# Tuning a nanobody against a GNAT family acetyltransferase

The target is a GNAT family acetyltransferase from the Terrabacteria group.

Target sequence: MKLEMREDRAVLIDDEKVVAYCSFVEEKDVWMIEHTVVDEAYQGQGLAKKVFLKVVQEARKQGKKIVPICSYAIHQFEKDESLKDVLKG

Starting nanobody, numbered sequentially along the chain: QVQLVESGGGLVQAGGSLRLSCAASGYTGSPAFTGWYRQAPGKERELVAGISRSGSFIYYADSVKGRFTISRDNAKNTVYLQMNSLKPEDTAVYYCAAEAGGGVNGFYWGQGTQVTVSS

In silico complex, binder last:
Amino acid sequence: MKLEMREDRAVLIDDEKVVAYCSFVEEKDVWMIEHTVVDEAYQGQGLAKKVFLKVVQEARKQGKKIVPICSYAIHQFEKDESLKDVLKG
Amino acid sequence: QVQLVESGGGLVQAGGSLRLSCAASGYTGSPAFTGWYRQAPGKERELVAGISRSGSFIYYADSVKGRFTISRDNAKNTVYLQMNSLKPEDTAVYYCAAEAGGGVNGFYWGQGTQVTVSS
Repeated sequence: MKLEMREDRAVLIDDEKVVAYCSFVEEKDVWMIEHTVVDEAYQGQGLAKKVFLKVVQEARKQGKKIVPICSYAIHQFEKDESLKDVLKG
Repeated sequence: QVQLVESGGGLVQAGGSLRLSCAASGYTGSPAFTGWYRQAPGKERELVAGISRSGSFIYYADSVKGRFTISRDNAKNTVYLQMNSLKPEDTAVYYCAAEAGGGVNGFYWGQGTQVTVSS
């Protein structure tokens, strides 16, 4: 599988098909993570975490802060103290 | 079936206050995220304030920080937006939105409540 960044999301691609993504809306220096989606046939393989952490990594690189809106993102920010550096306060 | 009902909008003079309510029904428990969005004429809808189920994450847009306060009453399954020091620029339709949860990414939206701030 190939993990890549697009303009408004991180995607995982298997055989030319997007099988997971984490999408955000950008306002100024804030990324609002609105969707984390995994193809039903690919669930249970940790793909949601991969696309989510790719967005986090890119936000750090670009100096962006994150608002976790979707339930997956909220859960990750609640349980992982290492993500606080990118949390929009 | 989930429903969100906004209330508390109206006409107010600049410097005044309003309190918006978003009552949720049809949920088993509380939504993971509830947000107040607004859309002014000719502008894109924007997230103004948001709160997580536990209250561990609270967000305010820079334009309202210090003037607006989001809170929740878990017993009533209701989220509030206290809007103080209102400005004409706050004039918009305010929408309550809640994250659906339950394994499907999605949002439920209220029908909106008009807030008009006159100078």

All structures and outcomes here are computed predictions, not measurements, and real binding may differ.

## The CDR loops

Trial 1. The starting design is the first reference, the best so far against which swaps are judged. Its F33, in CDR1, lies against target I69 and I74. In CDR2, S56 hydrogen-bonds to target E78, and Y59 rests on target M32, V67 and K88. With F33L+S56H+Y59Q, is binding tightened or loosened?

Prediction: Greatly loosened, by the look of it. No reliable pose emerges. Giving up two aromatic rings and a hydrogen-bonding serine may remove too much, but the effects cannot be separated.

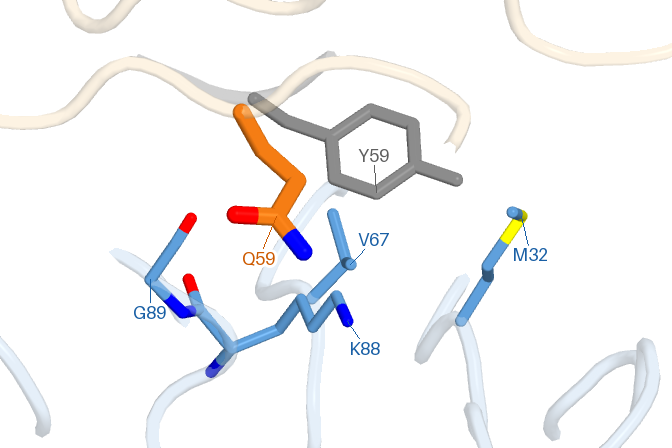
Y59Q overlaid on the reference pose near target M32, V67, K88 and G89, with old side chains gray, new ones orange and target residues blue. Each close-up shows one of several predicted models, with close polar atoms joined by dashes; the text follows the consensus of the predictions, so the two can differ.

Trial 2. Binder F33 still meets target I69 and I74, and S56 bonds to target E78, while N105 in CDR3 has no consistent partner. Does F33L+S56F+N105Y reduce binding?

Prediction: Yes, it reduces it. L33 keeps both isoleucines, F56 leans on target E78, and Y105 reaches target V37. Framework L47 loses target M32. One plausible cost is that phenylalanine cannot donate a hydrogen bond to the carboxylate.

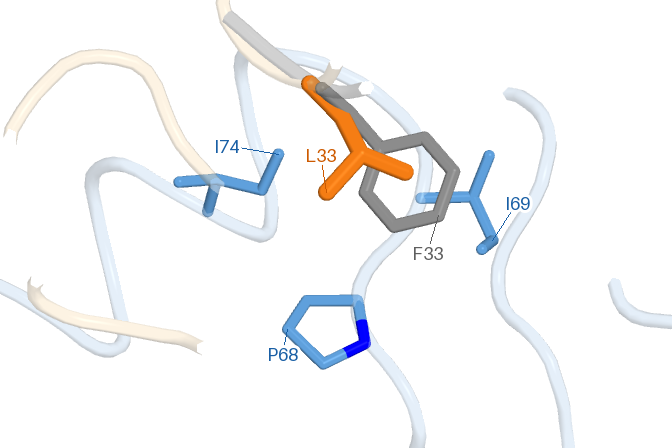
F33L beside target P68, I69 and I74.

Trial 3. Besides F33 on the target's isoleucines and the unengaged N105, the binder has E99 in CDR3, pressed against target C70 and S71. What is your best estimate: does F33W+E99V+N105E strengthen, weaken or preserve binding?

Prediction: Strengthens, by this estimate. W33 adds target V67 to the isoleucines, V99 only grazes target I69, C70 and S71, and E105 hydrogen-bonds to target S71. Binder F107 gains target H35, while framework D62 loses a salt bridge to target K88 and K65 a hydrogen bond to target G89's backbone.

A broader ring on a hydrophobic patch and a better-placed carboxylate could both help, though neither is tested alone. All three swaps enter the reference.

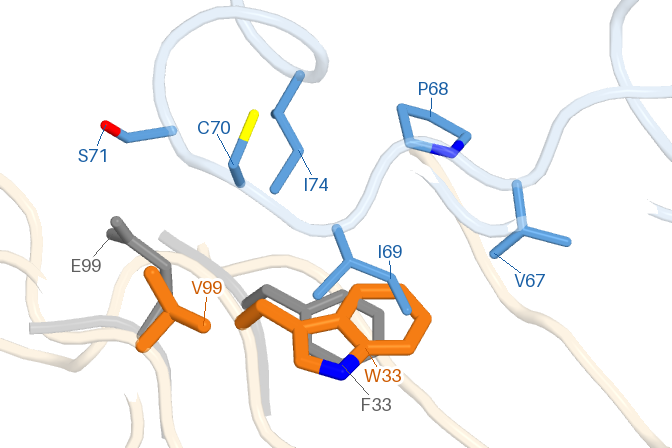
F33W and E99V among target V67, P68, I69, C70, S71 and I74.

## CDR2 and its partners

Trial 4. Binder F57 nestles among target P68, I74, F77, E78 and L87. Y59 covers target M32, V67 and K88, and G101 in CDR3 brushes target S71. Does F57Y+Y59F+G101Y make the association less stable?

Prediction: Yes, it becomes less stable, and the nanobody docks differently. Y57 moves to target V25, M32 and I69 and hydrogen-bonds to target E34. F59 meets target E34 and H35, and Y101 lands on target K88 and G89. These contacts apparently fail to replace the original fit.

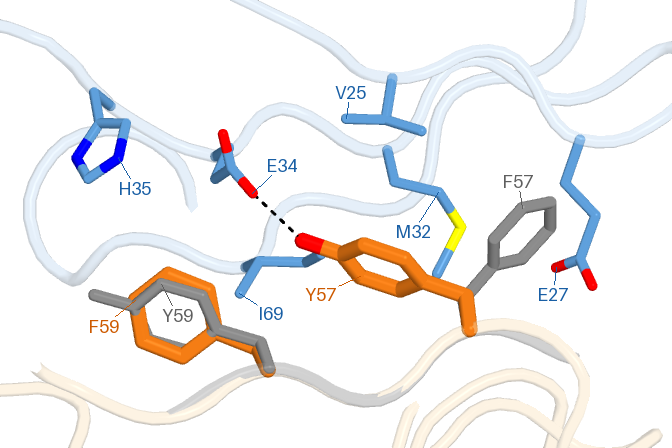
F57Y and Y59F, binders superimposed, near target V25, E27, M32, E34, H35 and I69.

Trial 5. Binder Y59, spanning target M32, V67 and K88, now changes alone. With Y59L, is binding tightened or loosened?

Prediction: Loosened, by the look of it. The pose changes, and L59 only skims target E34 and I69. Hydrophobicity alone seems insufficient: tyrosine's long, flat side chain may be needed to cover methionine, valine and the lysine's carbon chain together.

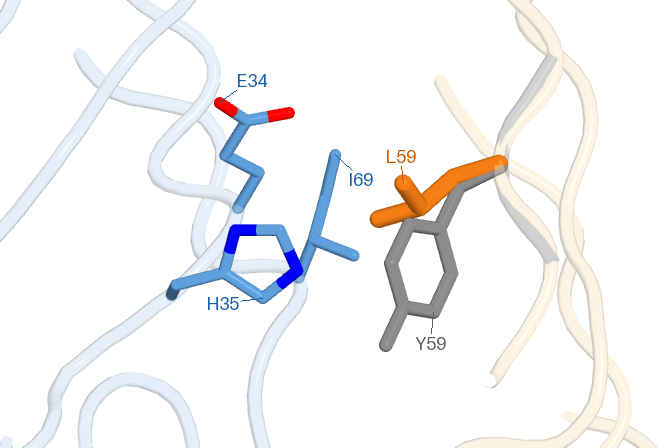
Y59L, binders superimposed, near target E34, H35 and I69.

Trial 6. Binder F57 occupies the largely hydrophobic site formed by target P68, I74, F77, E78 and L87. Does F57M reduce binding?

Prediction: No, it increases it. M57 keeps these partners except I74, and binder W33 loses target V67, so the contacts do not explain the gain. Flexible methionine may settle more comfortably than a rigid ring. F57M joins the reference.

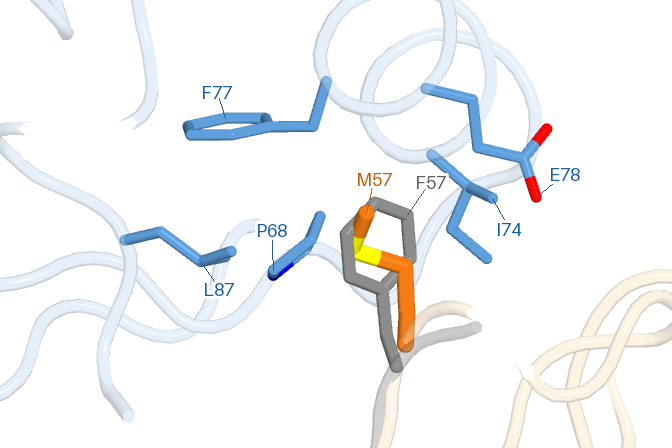
F57M among target P68, I74, F77, E78 and L87.

Trial 7. Binder M57 sits against target P68, F77, E78 and L87, Y59 against target M32, V67 and K88, and G103 in CDR3 grazes target S71. Would you estimate that M57G+Y59P+G103N strengthens, weakens or preserves binding?

Prediction: Weakens it greatly, by this estimate, with no dependable pose. Glycine and proline probably strip away much of CDR2's packing, and proline may distort the backbone, but no swap is isolated.

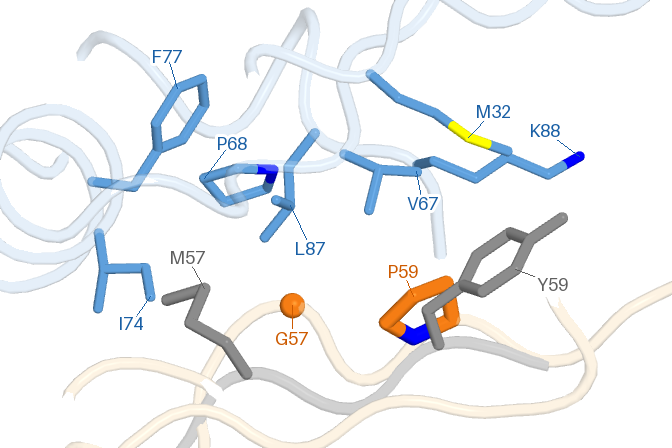
M57G and Y59P overlaid on the reference pose near target M32, V67, P68, I74, F77, L87 and K88.

Trial 8. Binder M57 holds the same site, and V99 lightly touches target I69, C70 and S71. In this reference, E105 merely brushes target H35. Does M57L+V99L+E105N make the association less stable?

Prediction: Yes, far less stable, and no convincing pose is found. These swaps look conservative, yet they alter branching, bulk and charge together. Which matters most is unknown.

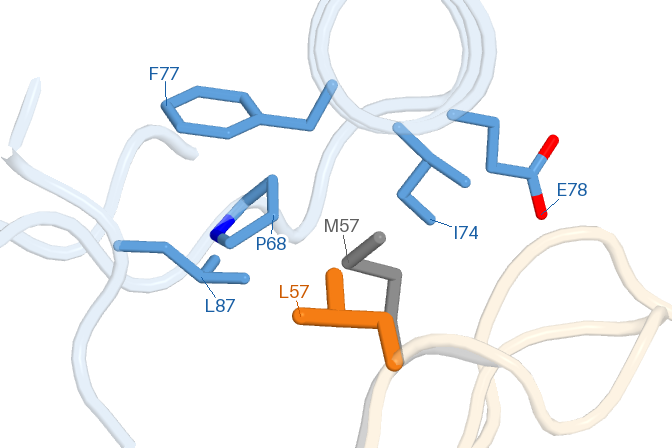
M57L overlaid on the reference pose near target P68, I74, F77, E78 and L87.

Trial 9. Binder Y59 still bridges target M32, V67 and K88. With Y59V, is binding tightened or loosened?

Prediction: Greatly loosened, by the look of it. The nanobody adopts another pose, with V59 barely reaching target E34. As with leucine, a smaller aliphatic side chain seems unable to anchor this part of the interface.

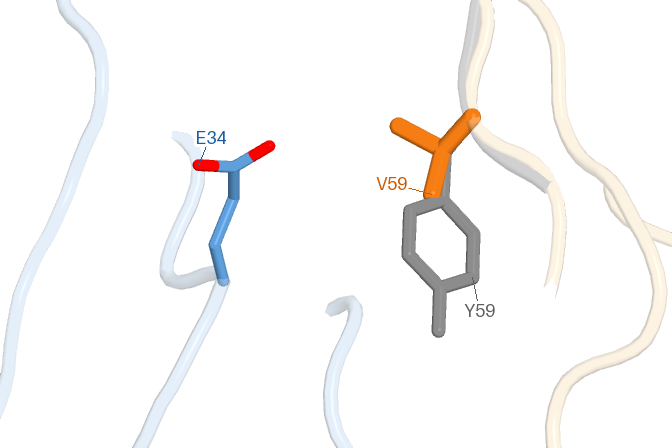
Y59V, binders superimposed, near target E34.

## CDR3 and the neighboring loops

Trial 10. Binder G103 has no side chain and only glancing contact with target S71. Does G103Y reduce binding?

Prediction: No, it increases it. Y103 just brushes target E40 and Q43, while binder E105 now presses against target S71. So little direct contact suggests an indirect benefit, perhaps from tyrosine steadying the loop. G103Y is carried forward.

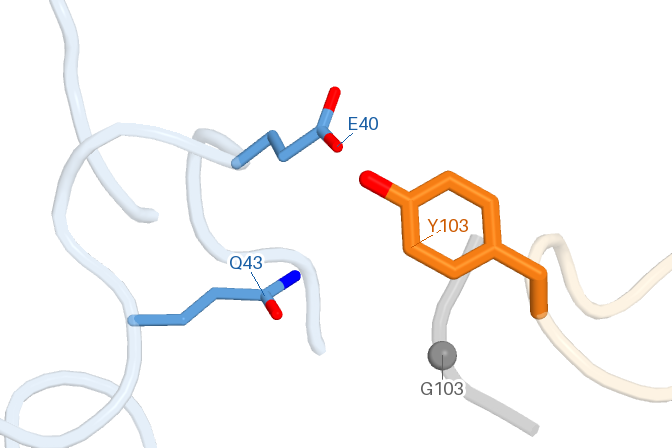
G103Y, binders superimposed, near target E40 and Q43.

Trial 11. Binder F107, in CDR3, lies against target E34 and I69. By your best estimate, does F107Y strengthen, weaken or preserve binding?

Prediction: Weakens, by this estimate. Y107 keeps both partners, adds target H35 and hydrogen-bonds to target E34's backbone. Binder Y103 also settles against target Q43. These added contacts do not explain the loss, though the new bond may not repay the cost of pulling a hydroxyl out of water.

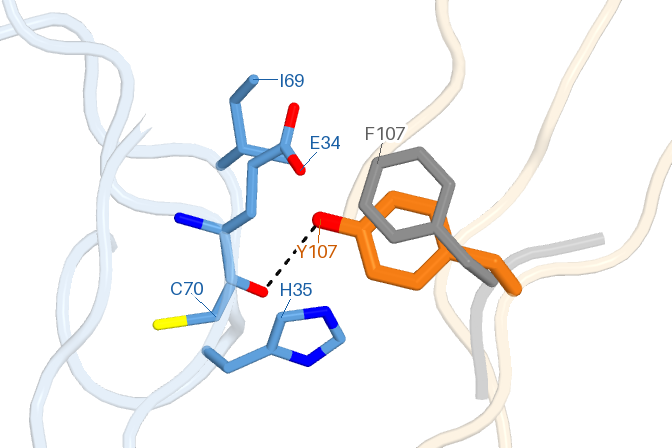
F107Y beside target E34, H35, I69 and C70.

Trial 12. Binder W33 covers target I69 and I74, Y103 skims target E40 and Q43, and F107 meets target E34 and I69. Does W33M+Y103N+F107Y make the association less stable?

Prediction: Yes, far less stable. M33 retains only target I74, and N103 has no lasting contact. Y107 touches target I69 and again bonds to target E34's backbone. Binder S52 loses its packing on target I74, as does E105 on target S71. Removing two large rings probably compounds the cost of F107Y.

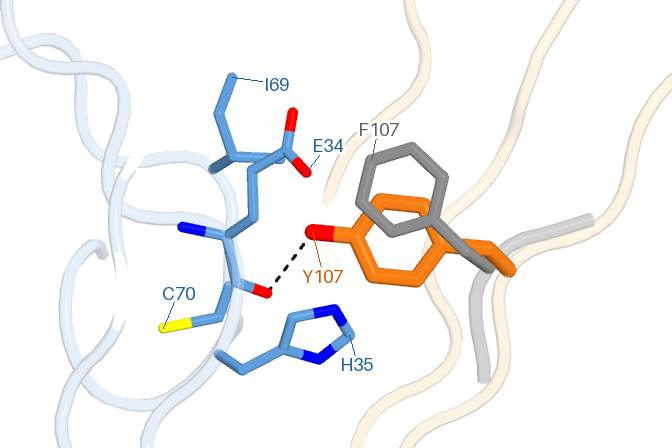
F107Y in this combination, beside target E34, H35, I69 and C70.

Trial 13. Binder A32, in CDR1, rests on target S71, S56 hydrogen-bonds to target E78, and Y103 grazes target E40 and Q43. With A32G+S56N+Y103K, is binding tightened or loosened?

Prediction: Greatly loosened, by the look of it. The pose shifts, G32 barely meets target G89, and neither N56 nor K103 finds a steady partner. Binder M57 loses target P68. Losing alanine's methyl and tyrosine's ring may leave the loops less well seated.

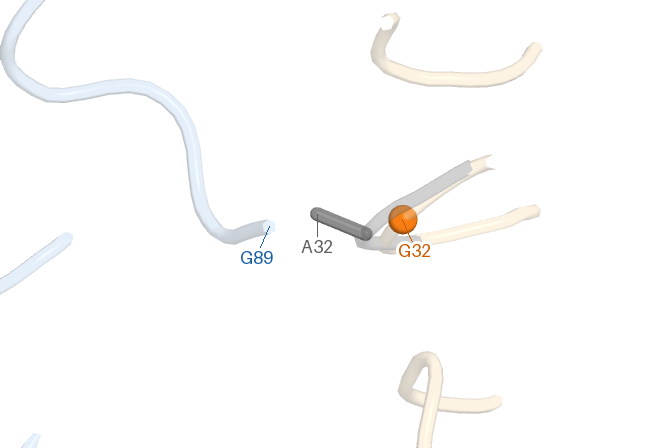
A32G, binders superimposed, near target G89.

Trial 14. Binder S56, hydrogen-bonded to target E78, now changes alone. Does S56N reduce binding?

Prediction: No, binding holds about level. N56 only brushes target E78, and binder M57 loses target P68 and F77. The serine's bond thus seems dispensable, and the previous trial's drop probably involves its other swaps. The reference keeps S56.

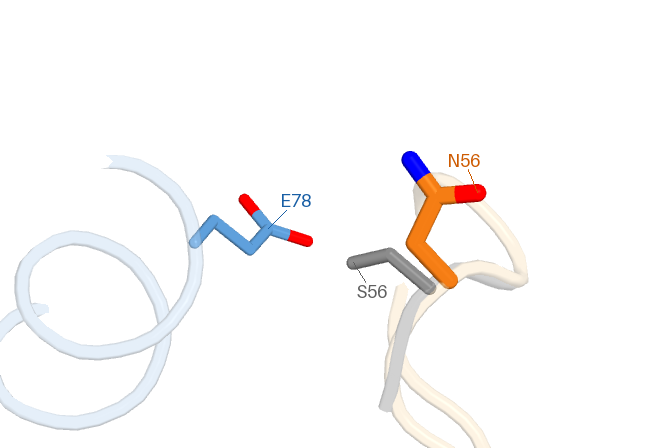
S56N beside target E78.

Trial 15. Binder V99 grazes target I69, C70 and S71, and Y103 target E40 and Q43. E105 now hydrogen-bonds to both the side chain and backbone of target S71. Would you expect V99Y+Y103G+E105N to strengthen, weaken or preserve binding?

Prediction: Weakens it greatly, by this estimate, leaving no trustworthy pose. This undoes G103Y and removes the carboxylate at target S71, while tyrosine may crowd position 99. Any of these could contribute.

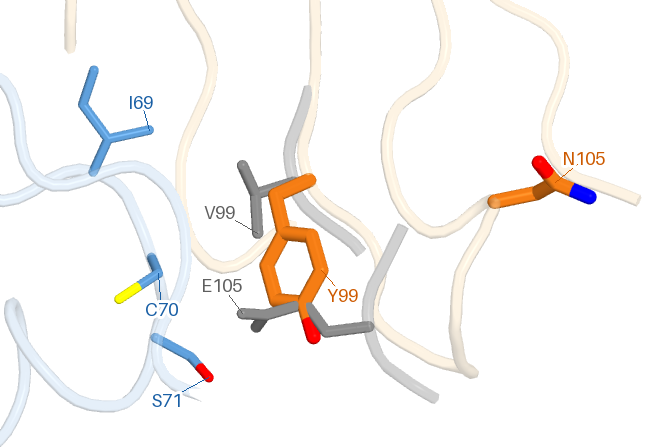
V99Y and E105N overlaid on the reference pose near target I69, C70 and S71.

Trial 16. Binder Y103 has only its light touch on target E40 and Q43. Does Y103S make the association less stable?

Prediction: Yes, far less stable. S103 makes no steady contact. So faint a lost touch hardly explains the drop, but serine keeps a hydroxyl while lacking the ring, which suggests that aromatic bulk helps organize CDR3.

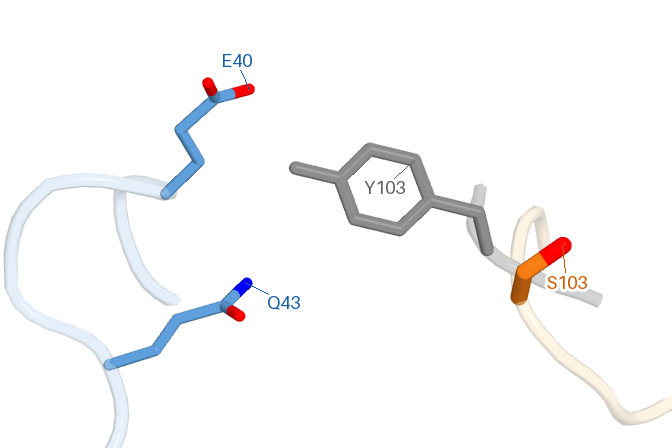
Y103S near target E40 and Q43.

## The whole interface

The best design comes from trial 10 and carries F33W+F57M+E99V+G103Y+N105E. It is predicted to bind far better than the start, with a confidently modelled interface.

Final sequence: QVQLVESGGGLVQAGGSLRLSCAASGYTGSPAWTGWYRQAPGKERELVAGISRSGSMIYYADSVKGRFTISRDNAKNTVYLQMNSLKPEDTAVYYCAAVAGGYVEGFYWGQGTQVTVSS

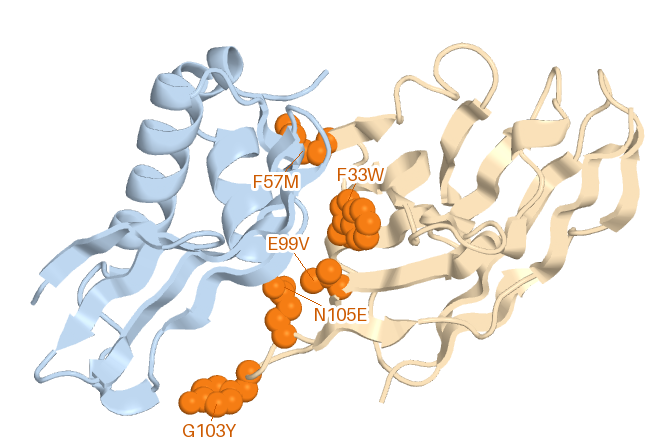
The final complex, with the target pale blue, the binder pale orange and side chains that differ from the start as orange spheres.

The predictions favor hydrophobic packing shaped to each site. That means tryptophan at binder position 33 over target I69 and I74, flexible methionine at 57 against target P68, F77, E78 and L87, and tyrosine at 59 across target M32, V67 and K88. In CDR3, they prefer phenylalanine at 107 against target E34 and I69, and tyrosine at 103 despite its sparse contacts.

Polar contacts surround this packing. Binder E105 hydrogen-bonds to target S71, and S54 and S56 to target E78, although 56 tolerates asparagine. In the final model, framework D62 again pairs with target K88, and K65 with target G89's backbone. Binder W33, V99 and E105 arrive together, so their separate worth is uncertain.

The predictions argue against small aliphatic residues at 59, glycine or serine at 103, and an added hydroxyl at 107. Combinations that enlarge V99 and replace E105 also fare poorly. Swaps that keep the pose and its aromatic anchors look the safest, since extra contacts alone do not ensure tighter predicted binding.